The target is an archaeal peroxiredoxin: MNDKVLFVFMTGRENMAKLLANIGMAGKIKSVDPNITVEMIFLTPAVEVLNKKQVIFRPIIDTIKDAKKVGVKVVACEVAMKNVGLDKEDIEDGLVDEYAPIGGIYVLNKIKEGYEVLTI

The starting design is a 66-residue minibinder: SLTYAQKIARRLRQFDREVNAIMRKTSRKMRANRGSSGAVDRGIFQQFQRDIAAASARAKAFIRGL

Co-folded model of the target and the binder:
């Protein structure tokens, strides 16, 4: 039985340093113990930072890519994307592993599966 | 007694609180030094980066020791 952690991001462009630090920490957890399951889900307004067409988000996107390289799963909430006007074509191919129709339901299901949830 | 995942989650919540505190400290320093030289601004930012790196290292070390 593997231990499981879910980062729920709701912090957006108002605090880019907080996003960078916590996304980086998700990758560091996998570096410490590759057997830990680590996921991150982007809700409103955080999901807007996935937009490859906005240069200011490049450091966030690159940090997410680094986390993915060590096995962190990336999830985007489709309702949250609609809320901020983000289309799937605005997101780099392969950046998002799963599009959850309703992020709240995704989070509830993960709690039922034994994930420890961190809201950022 | 907490599970392994619960201990990790608790420590990461502490890490996030540390990041928030570092951000507030840095913001206060930037406001207090408005109108100062770019060298002062670079120094404040460099200290911010060191503080984040130290907080990250402490969290990583704690989790490694579980």

The site spans a target helix, carrying A17, K18, A21, N22, M25, K28, I29 and V32, and neighbouring strands that include V5, F7 and E116 to I120. Target loops contribute D3, D33 and I36. Helix 1 of the binder reaches all three regions, while helix 2 meets the target helix. All structures and binding outcomes here come from computation rather than measurement.

Each mutant is made from the running best, initially the starting design, and replaces it only if predicted to bind better.

## Mutant 1: F15Q and I63W

Per the model, F15Q with I63W probably lowers affinity sharply, and no reliable complex is predicted. Binder F15 had rested against target A21, N22 and M25, while binder I63 only grazed target I29 and V32. Glutamine gives up a broad nonpolar face and tryptophan adds considerable bulk, so either mutation could be responsible.

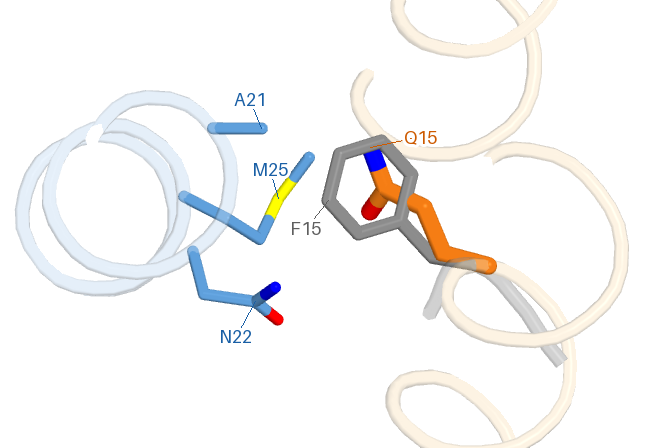
F15Q is overlaid on the earlier pose near target A21, N22 and M25, with the old side chain gray, the new one orange and target residues blue. In every panel, a dashed line is a polar contact in that particular model; the text counts only contacts that most of the models share.

## Mutant 2: I63V

With I63V, predicted binding improves. Isoleucine at this helix 2 position only brushes target I29 and V32, whereas valine settles against I29, although binder Y4 loses its packing with target I36. The shorter side chain may let the helices fit together more comfortably. I63V is carried forward.

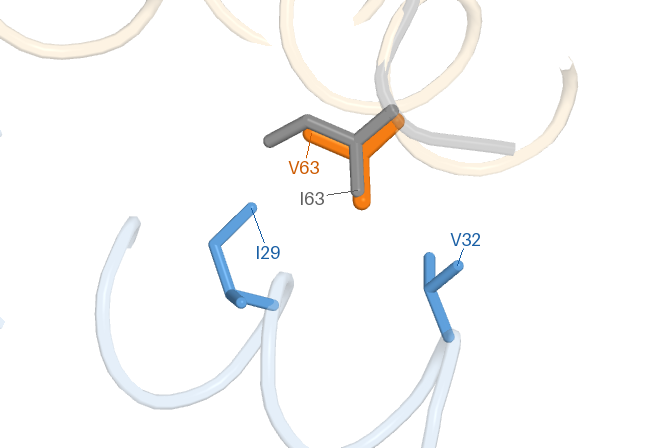
I63V is shown beside target I29 and V32.

## Mutant 3: A9I

The A9I mutant is predicted to bind far less strongly than the running best. Alanine lies at the edge of contact with target E116 and L118, and with isoleucine the model finds no convincing bound arrangement. Isoleucine branches right beside the backbone, which may crowd the approach of helix 1 to the target strand.

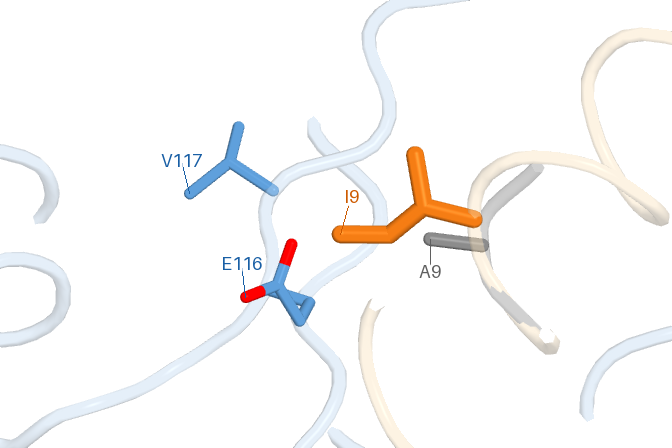
A9I is overlaid on the earlier pose near target E116 and V117.

## Mutant 4: Q6Y

Given Q6Y, computed binding drops steeply. Glutamine on helix 1 lies against target E116, and a rigid aromatic ring may fit poorly where a flexible polar chain did. The mutant cannot be placed on the target with confidence, so this explanation is tentative.

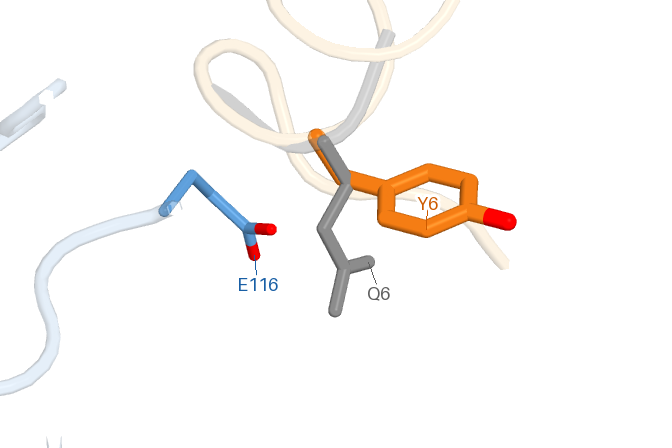
Q6Y is shown beside target E116.

## Mutant 5: K60V

K60V is predicted to be highly beneficial for binding. Lysine on helix 2 touches target V32, while valine lies against target M25 and K28. Binder Y4 regains target I36 and binder R64 picks up target V32, although binder S56 eases away from target K28. Valine plausibly suits the nonpolar parts of its new neighbours, and removing a positive charge near target K28 may also help. K60V is carried forward.

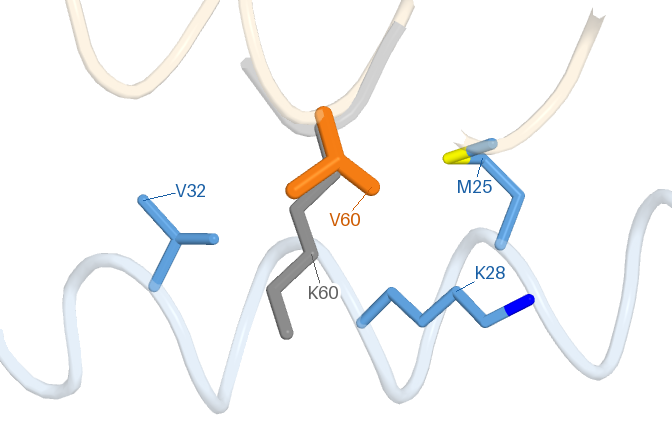
K60V is shown with target M25, K28 and V32.

## Mutant 6: S56F

Per the model, S56F probably leaves affinity about the same. Serine on helix 2 scarcely reaches target M25 and K28, while phenylalanine covers both, along with G24. However, binder F15 loses target N22, and binder R64 approaches the like charge of target K28. These costs may cancel the added packing, and serine stays.

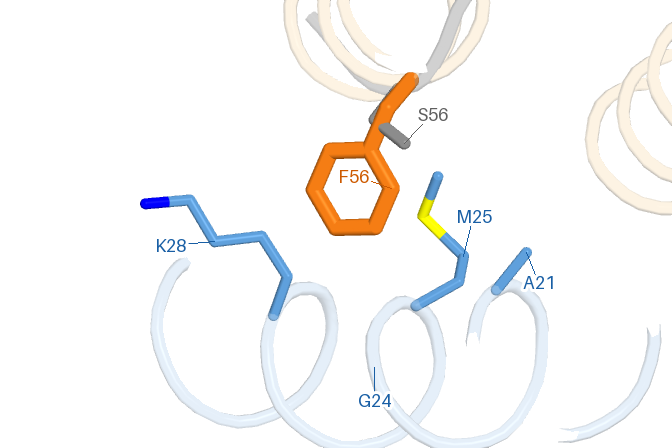
S56F is shown with target A21, G24, M25 and K28.

## Mutant 7: S56D

With S56D, modelled binding holds steady. Aspartate makes fuller contact than serine with target M25 and K28 and forms a salt bridge to the latter, while binder F48 loses target A17. A surface salt bridge often gains little, because both charges must give up some water to pair.

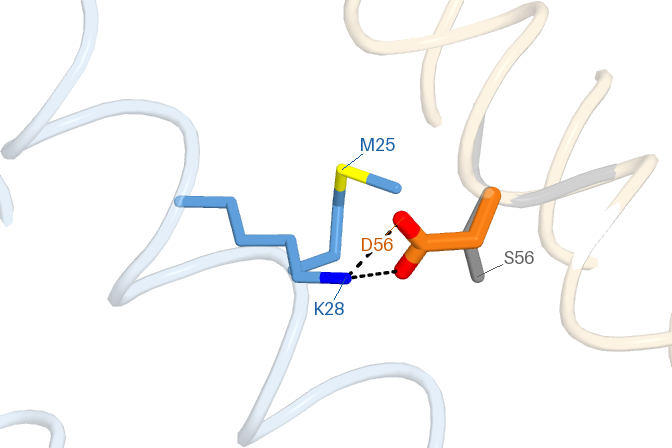
S56D is shown beside target M25 and K28.

## Mutant 8: D16H

In the model, the D16H mutant seems to bind less strongly than the running best. Aspartate on helix 1 forms a salt bridge with target K18, hydrogen-bonds to target N22 and touches target I120. Histidine still touches K18 and I120 but makes neither polar interaction, which probably explains the decline. Binder A9 and F15 also lose their packing with target L118 and N22, respectively.

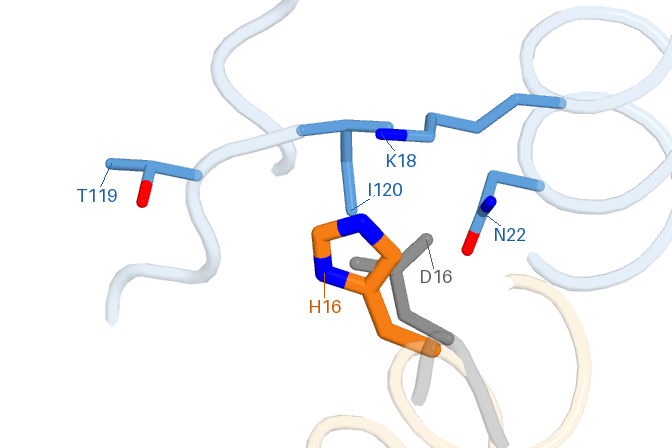
D16H is shown with target K18, N22, T119 and I120.

## Mutant 9: R13L and V63L

Given R13L and V63L together, predicted binding falls sharply. Binder L13 keeps arginine's contact with target L118, but its side chain cannot hydrogen-bond to the backbone of target V117. Binder L63 only skims target I29 and V32, where valine sat against I29, and binder N20 loses its hydrogen bond to target K18. Both helices lose contacts, so neither mutation can be singled out.

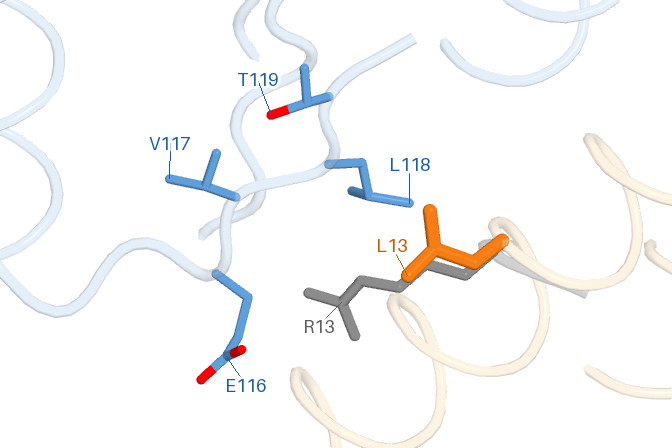
R13L is shown along target E116, V117, L118 and T119.

## Mutant 10: V19Y

V19Y is expected to be highly detrimental to binding. Valine on helix 1 rests on target A21. Tyrosine instead reaches target A17 and K18, hydrogen-bonding to target N15 and the K18 backbone, and binder A5 gains target E116. Meanwhile, binder F15 and D16 lose their interactions with target N22, and binder A9 loses target L118. The large ring appears to win new contacts by disturbing more valuable ones.

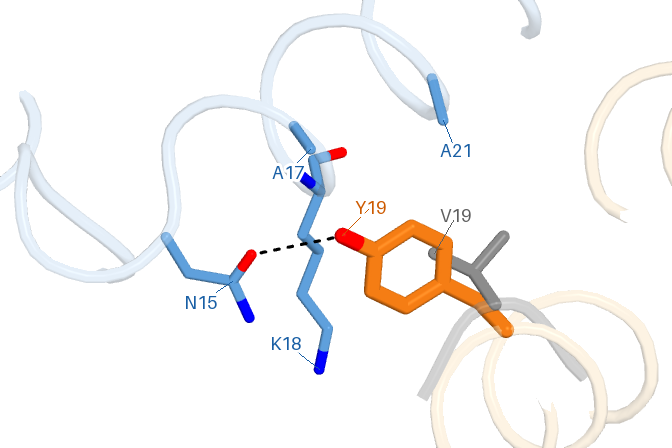
V19Y is shown with target N15, A17, K18 and A21.

## Mutant 11: L12I

Per the model, L12I probably has little effect on affinity. Both isomers occupy the hydrophobic patch formed by target F7, M25, I29 and L118, and binder I8 gains a contact with target I29. The patch seems to accept either shape, and leucine stays.

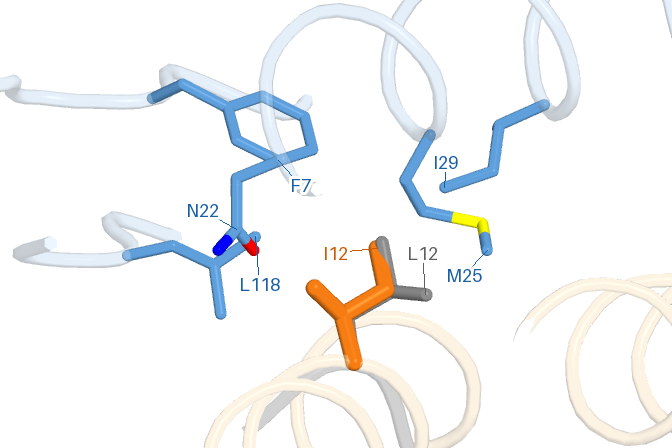
L12I is shown among target F7, N22, M25, I29 and L118.

## Mutant 12: F48M

With F48M, computed binding improves. Both side chains reach from helix 2 to target A17, and binder A9 loses its packing with target L118, so the contacts do not explain the gain. Flexible methionine may simply adapt better than a ring. F48M is carried forward.

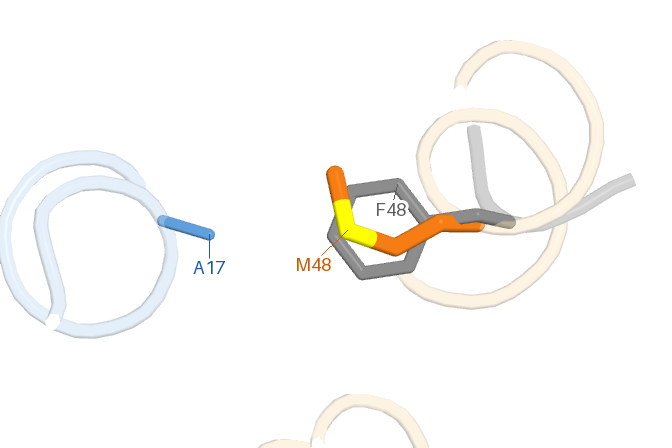
F48M is shown beside target A17.

## Mutant 13: R64K

The R64K mutant is predicted to bind about as strongly as the running best. Near the end of helix 2, either residue leans on target V32. Both offer a long chain with a positive tip, which probably makes them interchangeable here.

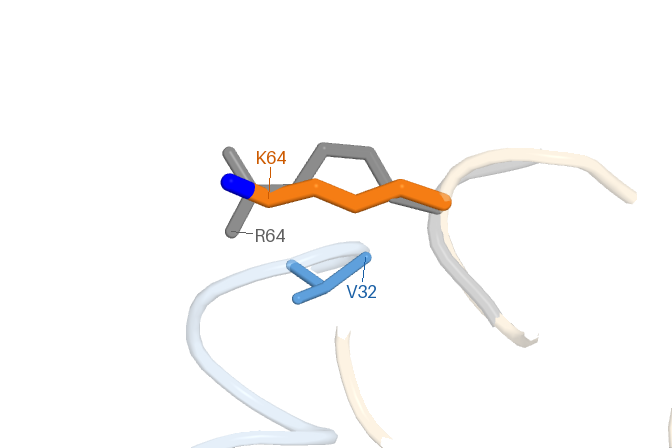
R64K is shown beside target V32.

## Mutant 14: A5M and M23V

Given A5M and M23V, predicted binding rises. Binder A5 touches target D3 and makes a backbone hydrogen bond to it. Methionine loses that bond but keeps the contact and extends to the nonpolar target residues V5 and I36. Farther along helix 1, binder M23 lies against target A17, whereas valine hardly reaches A17 or N15. Binder Q6 also loses target E116. The added packing at position 5 is a plausible cause, but neither mutation is tested alone. Both are carried forward.

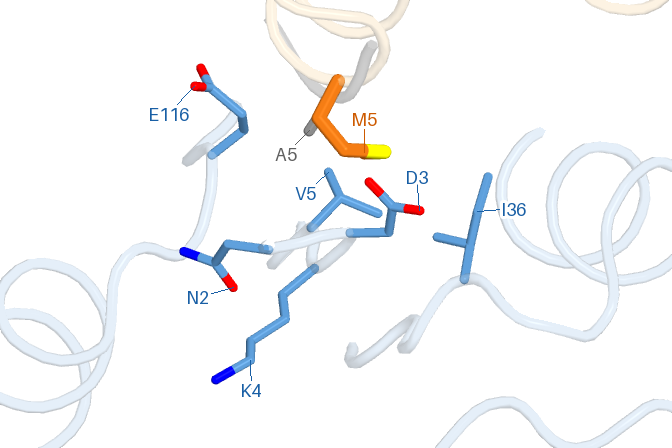
A5M is shown with target N2, D3, K4, V5, I36 and E116.

## Mutant 15: A54K

Relative to the running best, A54K is expected to be neutral for binding. Neither residue at this helix 2 position makes lasting contact with the target, so the new charge probably sits in solvent.

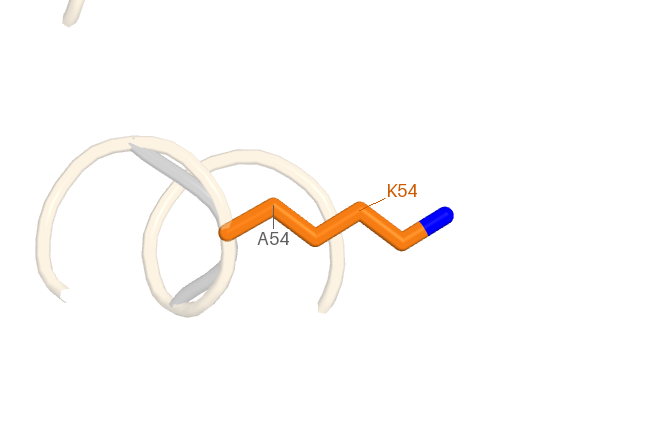
A54K is shown with no target residue close enough to draw.

## Mutant 16: S56E

Per the model, S56E probably does not alter affinity much. Serine hydrogen-bonds to target K28 in the running best, and glutamate exchanges that bond for packing against target M25 and K28. As with phenylalanine and aspartate, more contact at this position brings no clear predicted benefit.

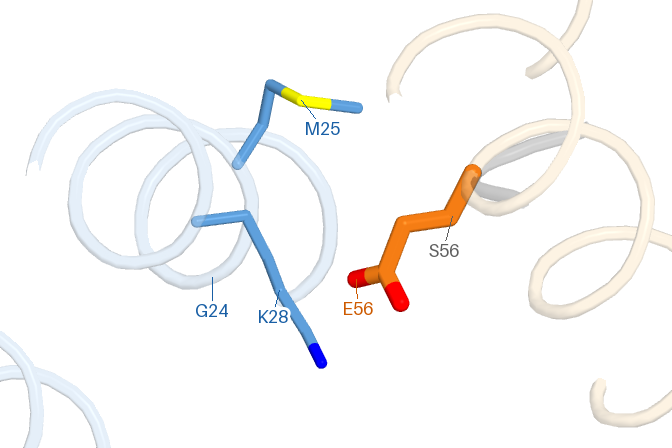
S56E is shown with target G24, M25 and K28.

## Mutant 17: N20Y

With N20Y, modelled binding stays level. Asparagine on helix 1 hydrogen-bonds to target K18, while tyrosine lies against the same lysine. The new packing may roughly repay the lost bond.

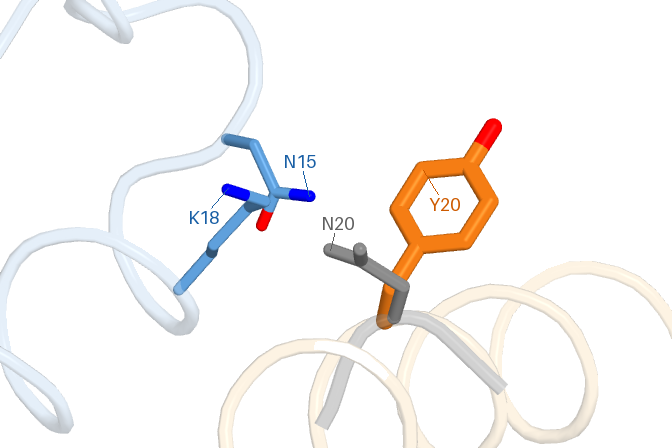
N20Y is shown beside target N15 and K18.

## Mutant 18: A9R

In the model, the A9R mutant seems to bind about as strongly as the running best. Arginine keeps alanine's contact with target E116, adds target L118 and hydrogen-bonds to the backbone of target V117. Binder R13 loses its own bond to that backbone, so one arginine appears to replace the other. The contrast with A9I suggests that branching near the backbone matters more than size, although the two mutants have different parent designs.

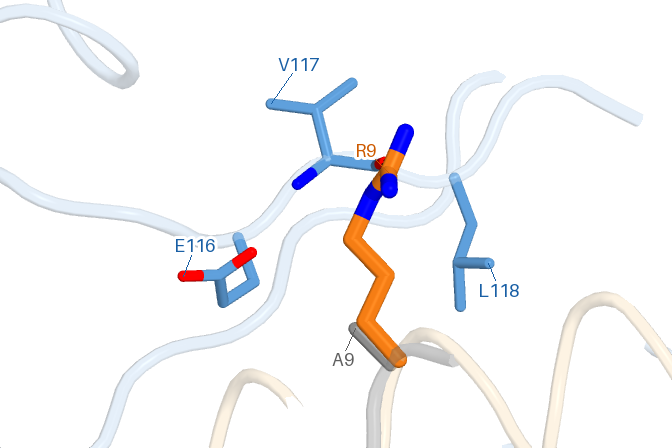
A9R is shown with target E116, V117 and L118.

## What the target asks of a binder

The best design overall is mutant 14, which carries A5M, M23V, F48M, K60V and I63V. It is predicted to bind far better than the start, and its interface is modelled with confidence.

Its sequence is: SLTYMQKIARRLRQFDREVNAIVRKTSRKMRANRGSSGAVDRGIFQQMQRDIAAASARAVAFVRGL

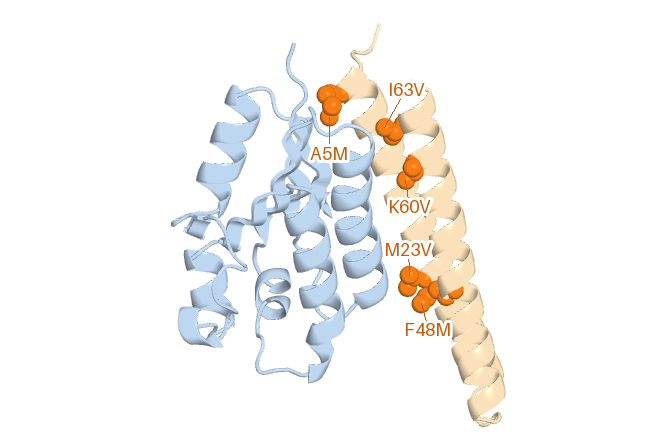
The final complex is shown with the target pale blue, the binder pale orange and side chains that differ from the start as orange spheres.

On binder helix 1, the predictions favor a nonpolar core: leucine or isoleucine at 12 against target M25, I29 and L118, with binder F15 and a compact V19 over target A21. Beside this core they favor aspartate at 16 for target K18 and N22, and an arginine, here at 13, that reaches the backbone of target V117. Near the start of the helix, binder Y4 and M5 cover target D3 and I36, although M5 is supported only in combination with V23.

On binder helix 2, the predictions favor modest hydrophobic side chains: valine at 60 against target M25 and K28, valine at 63 against target I29, and methionine at 48 against target A17. Binder positions 20, 54, 56 and 64 tolerate the substitutions tried.

The predictions argue against tyrosine at binder positions 6 and 19, isoleucine at 9, histidine at 16 and lysine at 60, as well as the pairs F15Q with I63W and R13L with V63L. Overall, they favor side chains that fill the available space while preserving the polar interactions around them.